The target is the UPF0145 protein BCT11_17495 from Vibrio.

Target sequence (residues unprefixed): MNLEKILMSTTNSIIDGFYIAENKGIVTSSVVSGTNIFRDVFAGFRDVIGGKSQSYTNKIEEIKLEALEGLKTQAIDKSCNAILGVSIDVDEISGGGKSMLMVTAVGTAVVAKSRS

Starting antibody Fv (heavy chain H:, light chain L:, each numbered sequentially): VH: DVQLQESGPSLVKPSQTLSLTCSVTGDKVSIHMWSWIRKFPGNRLEYMGYVDIFDETLYNPSLKSRISITRDTSKNQYYLDLNSVTTEDTATYYCANLLNEYWGQGTLVTVSA VL: DIVLTQSPATLSVTPGNSVSLSCRASQSVSTYLHWYQQKSHESPRLLIKAASTRVSGIPSRFSGSGSGTDFTLSINSVETEDFGMYFCQQDYSSLDTFGGGTKLEIK

Predicted structure:
Amino acid sequence: MNLEKILMSTTNSIIDGFYIAENKGIVTSSVVSGTNIFRDVFAGFRDVIGGKSQSYTNKIEEIKLEALEGLKTQAIDKSCNAILGVSIDVDEISGGGKSMLMVTAVGTAVVAKSRS
Amino acid sequence: DVQLQESGPSLVKPSQTLSLTCSVTGDKVSIHMWSWIRKFPGNRLEYMGYVDIFDETLYNPSLKSRISITRDTSKNQYYLDLNSVTTEDTATYYCANLLNEYWGQGTLVTVSA
Amino acid sequence: DIVLTQSPATLSVTPGNSVSLSCRASQSVSTYLHWYQQKSHESPRLLIKAASTRVSGIPSRFSGSGSGTDFTLSINSVETEDFGMYFCQQDYSSLDTFGGGTKLEIK
């Protein structure tokens, strides 16, 4: 199954012309990433760079994409072609002098079939 | 499975630059913090520094301005350069992702005339 | 830099007996103190994270305690595979540091 062909949706429905033939249950994916952050350095990083918040945003989006690719892998392992009800959470957790980003993606793996 | 593998010369002459590569498989260099650690003869460990997901670095002051840690996300690799080495830089060098508990196997680098 | 001082430098023990290894920090590291084991020709192996949390797969005979500046790794009923080097490491500060190590050897 090609990962690029896995349909993903944040809703519990698929596009017109398809129905859910099987529900194979919950799939999850988590990515844990570290950064060079003290609270003061992280706060100063945003203050100093101003517009560099786009660089931070771009990195978080990269991590989100990795978590979503993990969901697709889980769906393929269950012989599914779609993932519904996708939800993504991003948590920043400080650990001593460093911060971690944990991105968790969750969804329901299904077999979607054409009505026609 | 994640694998870290150090590579580079096993012998470097004094005053030269020690250059090592860490090749990463099973995870992406671009989304993690990556470190270099070395173990001296006599079993002392020294944390050398890291590069993070924003290409920001922190280096052990004991290495002064001799150290550089860089990465190439397109090759999924990161690097150590240590300038102006002396025999006191003889050690086993490890690449590591300490937050996710991954270590390379280590590579012995001997600095000798 | 936060200096971690480990004692004793060498600890000789008969298998079956229990031991405690000490790590003292030059300033508080809260609970951000970790314990590693390293055997000859191997990479360090994380045993205890955050002072007291045993890593998955580590035998229950290993335990850690302490906070602030004084930390202890305890090994109940030492087994022959436990001999080797033990290091503490802190990541409370931006610069990680390691202790000087304790060699655990057969008596």

Every structure and change in binding below is a prediction, not a measurement.

## Design 1

Q: The starting antibody, our first reference, has no reliable binding pose. What happens with I to V at position H:31, D to S at H:52 and E to F at H:56?

A: The predicted effect is negative. The pose stays uncertain, so contacts cannot explain why.

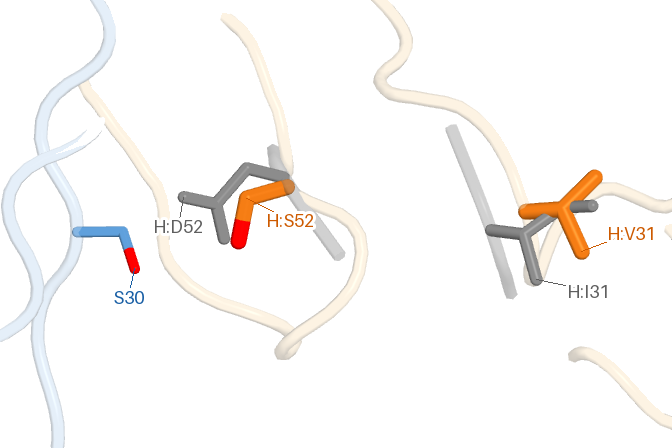
Mutations H:I31V and H:D52S near target S30, with the old binder overlaid on the new pose (old side chains gray, new orange, target blue). Dashes in these pictures mark polar contacts in a single prediction; only those that persist from model to model count as bonds in the text.

## Design 2

Q: From the same start, what about M to D at position H:33, E to H at H:56 and D to Y at L:96?

A: Predicted affinity is higher, and this becomes the reference. A credible pose appears, with H:D33 hydrogen-bonding to T35 and pairing backbones with G34. H:H56 makes no lasting contact and L:Y96 only grazes N36, so H:D33 may matter most, though it is never tested alone.

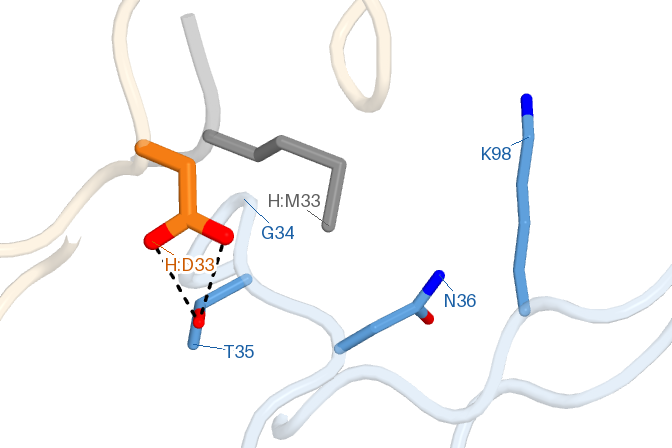
H:M33D with target G34, T35, N36 and K98.

## Design 3

Q: H:E101 brushes K98, and L:Y32 rests against G97. How do E to D at position H:101 and Y to V at L:32 fare?

A: The modelled interaction gets weaker. L:V32 still meets G97, but H:D101 has no stable partner. A hydrogen bond to G34 shifts from H:N100 to H:N97. These small differences offer no clear cause.

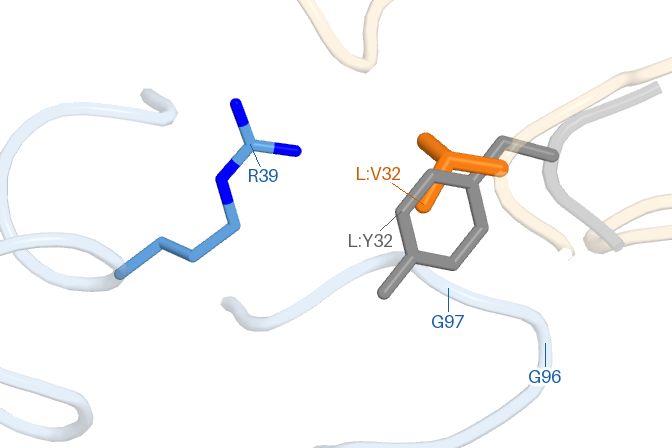
L:Y32V with target R39, G96 and G97.

## Design 4

Q: H:K28 forms a salt bridge with E66, H:S30 hydrogen-bonds to K59 and E62, and L:D91 grazes R39, G96 and K98. What follows from K to R at position H:28, S to P at H:30 and D to G at L:91?

A: Predicted affinity is far lower, and the pose becomes unreliable. Proline restricts a backbone and glycine loosens it, so either might disturb its loop.

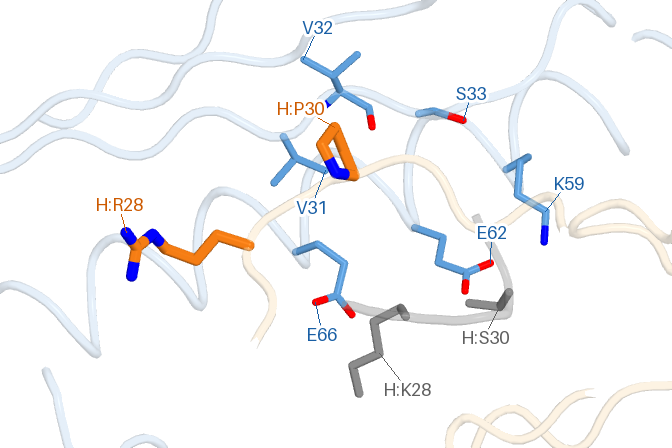
H:K28R and H:S30P overlaid on the earlier pose, near target K59, E62 and E66.

## Design 5

Q: H:K28 pairs with E66; H:F54 contacts I37, S55, Y56 and K59; H:L99 touches G34 through N36, K98 and M100. What about K to S at position H:28, F to I at H:54 and L to V at H:99?

A: The combination is computed to be unfavorable. The E66 salt bridge disappears, H:I54 keeps only S55 and Y56, and H:V99 only G34 and T35. A new salt bridge from H:D52 to R46 apparently cannot compensate.

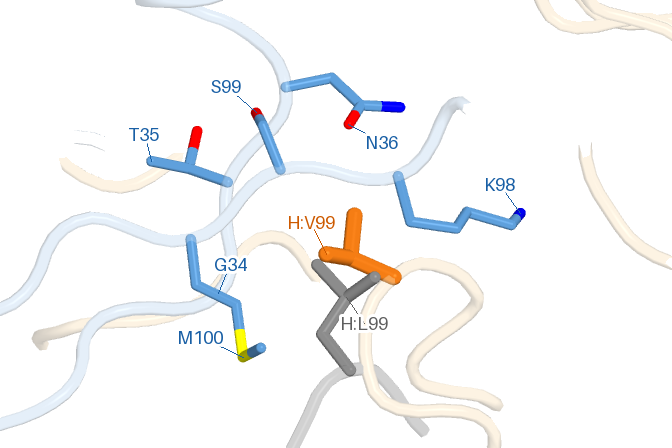
H:L99V with target G34 through N36 and K98 through M100.

## Design 6

Q: In the first heavy-chain loop, H:I31 touches E62 and I63 and hydrogen-bonds to S33, while H:H32 contacts S33 and G34. What do I to L at position H:31 and H to Y at H:32 do?

A: They are predicted to stabilize the complex, and both join the reference. H:L31 lies against V31 and S33 and pairs backbones with G34. H:Y32 covers V32 through G34 and hydrogen-bonds to the V32 backbone. A closer fit along this target strand probably helps, as may new bonds from L:D91 to N36 and R39.

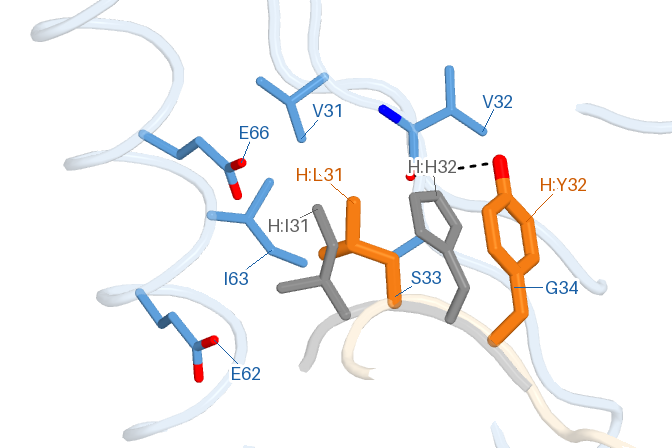
H:I31L and H:H32Y with target V31 through G34, E62 and I63.

## Design 7

Q: H:Y32 now lines that strand, and L:Y32 leans on R39 and F45. What comes of Y to H at position H:32 and Y to N at L:32?

A: The modelled interaction gets much weaker. H:H32 bonds to the V32 and G34 backbones but packs only against S33. L:N32 trades R39 and F45 for a bond to G97. Extra hydrogen bonds seem a poor substitute for broad tyrosine rings.

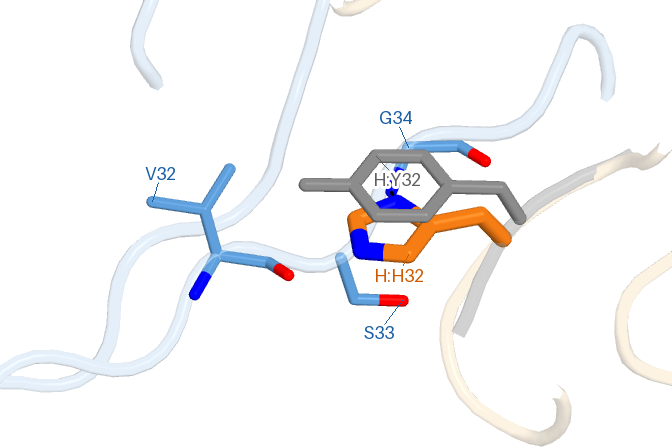
H:Y32H with target V32, S33 and G34.

## Design 8

Q: H:S30 and H:I53 both make backbone hydrogen bonds to K59, and H:I53 nestles among T35, F38 and K59. How do S to Y at position H:30 and I to V at H:53 compare?

A: Predicted affinity is lower. H:Y30 gains a bond to E66, but H:K28 stops packing there, and the shorter H:V53 misses F38. Either loss could be responsible.

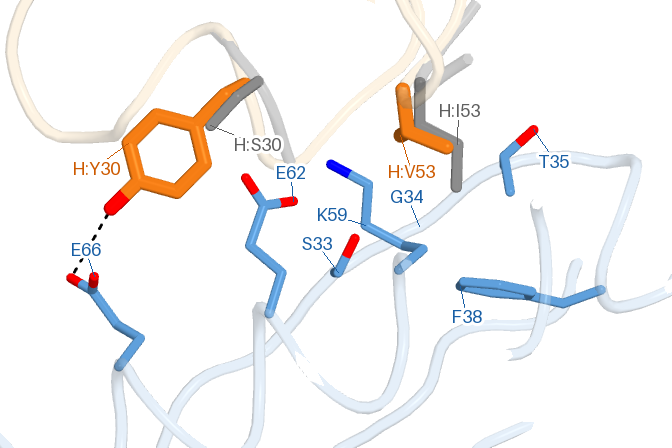
H:I53V and H:S30Y with target T35, F38, K59 and E66.

## Design 9

Q: H:Y32 holds the strand, while H:F54 spans I37 and helix residues S55, Y56 and K59. What about Y to L at position H:32 and F to Y at H:54?

A: The predicted effect is strongly negative. H:L32 reaches only G34, H:Y54 loses Y56, and H:S30 loses its K59 bond. Reduced strand coverage is a plausible contributor.

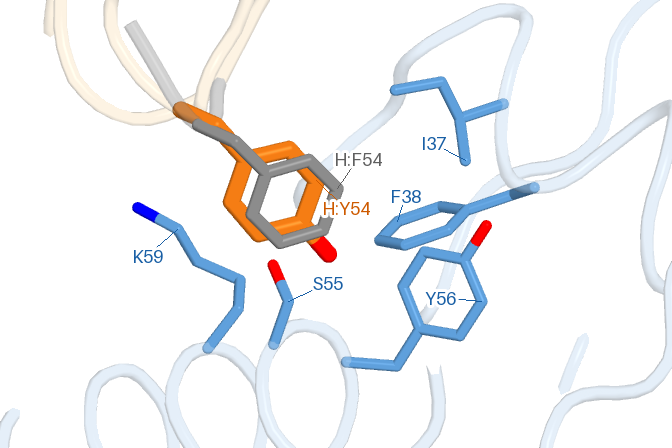
H:F54Y with target I37, S55, Y56 and K59.

## Design 10

Q: In the third heavy-chain loop, H:L99 sits against G34, T35 and S99, and H:N100 skims target M100. What happens with L to E at position H:99 and N to Q at H:100?

A: The pair is computed to be highly unfavorable. H:E99 makes only glancing contacts, H:Q100 still just skims M100, and L:D91 loses its N36 bond. A charged group, costly to strip of water, probably suits this spot less than leucine.

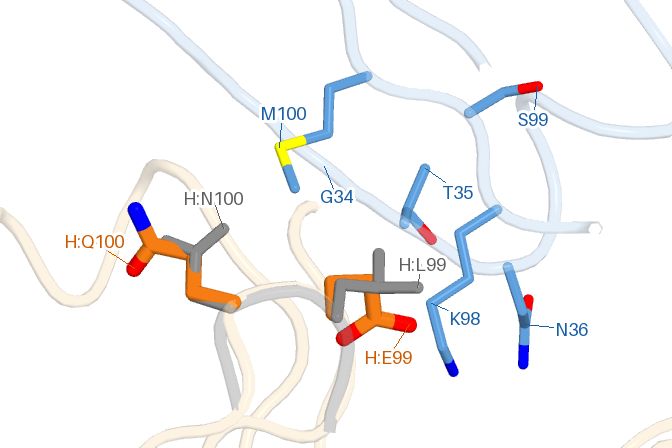
H:L99E and H:N100Q with target G34, T35, S99 and M100.

## Design 11

Q: H:Y32 bonds to the V32 backbone, and H:F54 covers I37 and the helix. What do Y to F at position H:32 and F to N at H:54 bring?

A: They are predicted to destabilize the complex. H:F32 preserves the strand packing but, lacking a hydroxyl, drops the bond. H:N54 bonds to S55 and touches Y56, giving up I37 and K59. Both mutations may carry a cost.

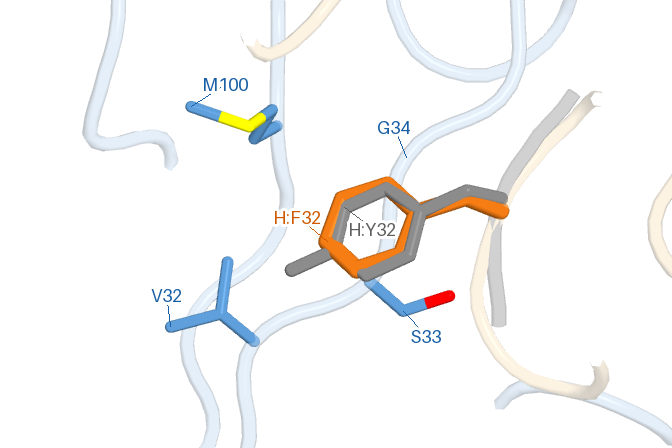
H:Y32F with target V32 through G34 and M100.

## Design 12

Q: H:Y32 covers V32 through G34, and H:L99 meets G34, T35 and S99. How do Y to V at position H:32 and L to I at H:99 fare?

A: Predicted affinity is much lower. H:V32 scarcely reaches G34, whereas H:I99 keeps G34 and T35 and swaps S99 for N36. The missing ring looks the likelier cause.

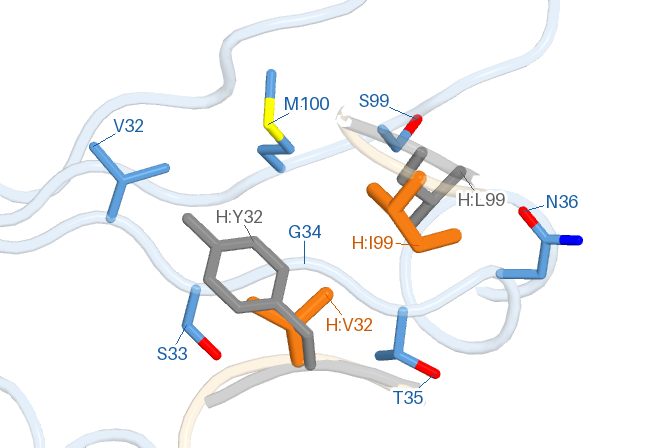
H:L99I and H:Y32V with target V32 through N36 and S99.

## Design 13

Q: H:K28 pairs with E66, H:L31 follows the strand, and L:Y32 contacts R39 and F45. What about K to N at position H:28, L to W at H:31 and Y to Q at L:32?

A: The modelled interaction gets far weaker. The antibody adopts another pose, with H:W31 against I49 and neither H:N28 nor L:Q32 engaged. Tryptophan may be too bulky beside the strand, though two other anchors vanish simultaneously.

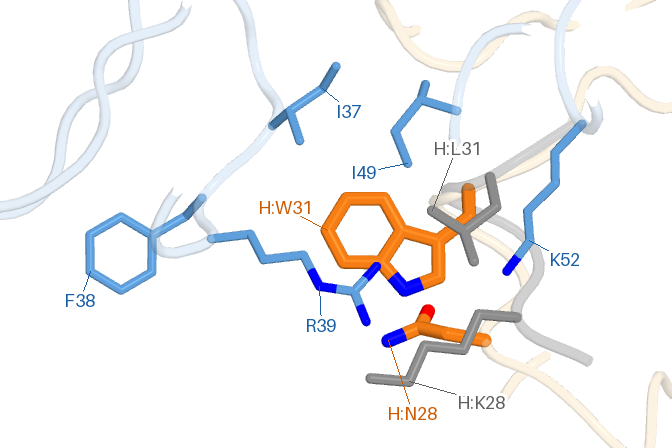
H:L31W and H:K28N near target I37, F38 and I49, with the old binder overlaid on the new pose.

## Design 14

Q: H:Y32 lines the strand, H:I53 touches T35, F38 and K59, and H:F54 covers I37 and the helix. What follows from Y to Q at position H:32, I to F at H:53 and F to I at H:54?

A: The set is predicted to destabilize the complex greatly. H:Q32 bonds to V32 and G34 but packs only against S33. H:F53 adds Y56, while H:I54 loses I37 and S55. Again, lost packing may outweigh added bonds.

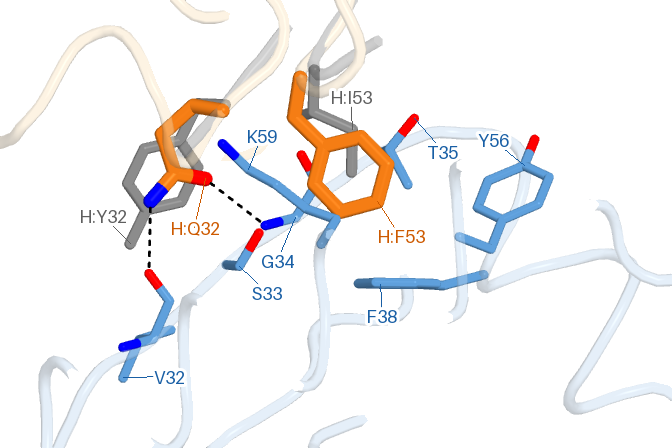
H:I53F and H:Y32Q with target V32 through T35, F38, Y56 and K59.

## Design 15

Q: H:F54 contacts I37, S55, Y56 and K59, while H:L58 has no consistent partner. What do F to L at position H:54 and L to H at H:58 do?

A: The modelled interaction gets stronger, making this the reference. H:L54 retains I37, Y56 and K59, and H:H58 brushes R46. H:D33 gains a bond to the N36 backbone as H:I53 loses one to K59. Leucine may fit more comfortably, but the contacts do not clearly explain the gain.

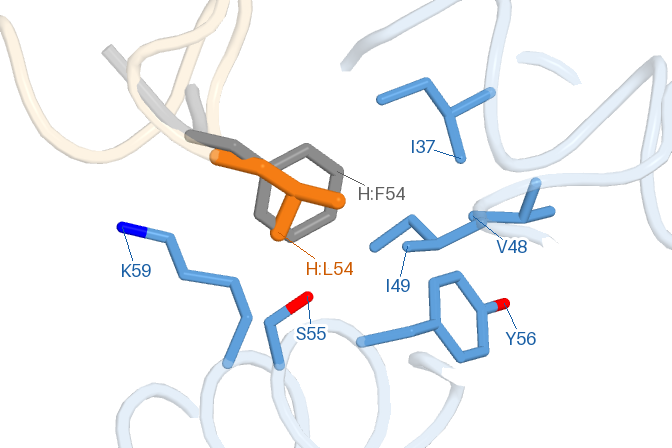
H:F54L with target I37, S55, Y56 and K59.

## Design 16

Q: In the third light-chain loop, L:D91 bonds to N36 and forms a salt bridge with R39, which L:Y92 grazes. What about D to N at position L:91 and Y to L at L:92?

A: The predicted effect is negative. Both new residues make backbone bonds to R39, but the salt bridge and position L:91's bond to N36 are gone, suggesting that the negative charge matters.

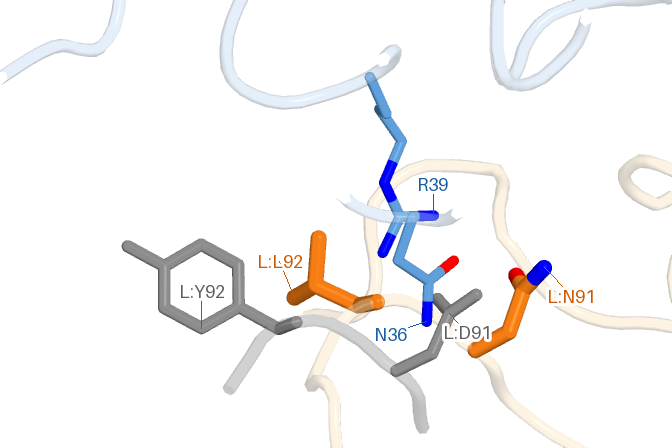
L:D91N and L:Y92L with target N36 and R39.

## What the predictions favor

Design 15 is the best overall, with far higher predicted affinity than the start. It carries H:L31, H:Y32, H:D33, H:L54, H:H56, H:H58 and L:Y96.

Final sequence: VH: DVQLQESGPSLVKPSQTLSLTCSVTGDKVSLYDWSWIRKFPGNRLEYMGYVDILDHTHYNPSLKSRISITRDTSKNQYYLDLNSVTTEDTATYYCANLLNEYWGQGTLVTVSA VL: DIVLTQSPATLSVTPGNSVSLSCRASQSVSTYLHWYQQKSHESPRLLIKAASTRVSGIPSRFSGSGSGTDFTLSINSVETEDFGMYFCQQDYSSLYTFGGGTKLEIK

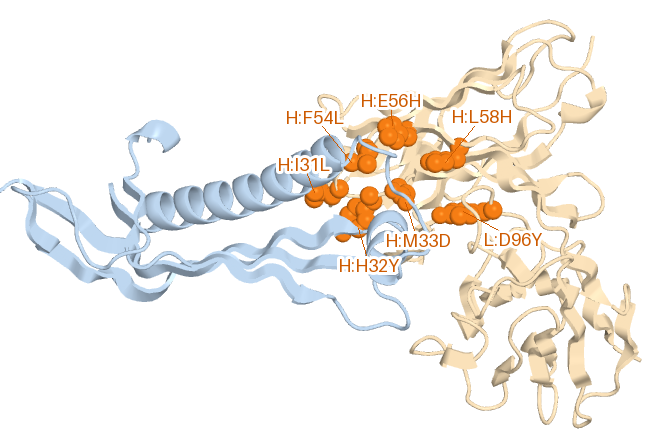
The final complex, with the target pale blue, the binder pale orange and side chains that differ from the start as orange spheres.

Mutations always come in groups here, so individual preferences are inferences. The predictions chiefly favor a loop lying along target V31 through N36: leucine at H:31, tyrosine at H:32 for both ring and hydroxyl, and a hydrogen-bonding aspartate at H:33.

Around this core, they favor medium-sized hydrophobic side chains: H:I53 against F38, H:L54 against I37, Y56 and K59, and H:L99 against G34 and T35. Opposite charges pair H:K28 with E66 and L:D91 with R39, while L:Y32 covers R39 and F45 and L:Y96 hydrogen-bonds to N36.

They argue against replacing either position-32 tyrosine, removing those salt bridges, or putting bulk at H:31, charge at H:99 or proline at H:30. On this surface, trading close packing for extra hydrogen bonds is repeatedly computed to be unfavorable.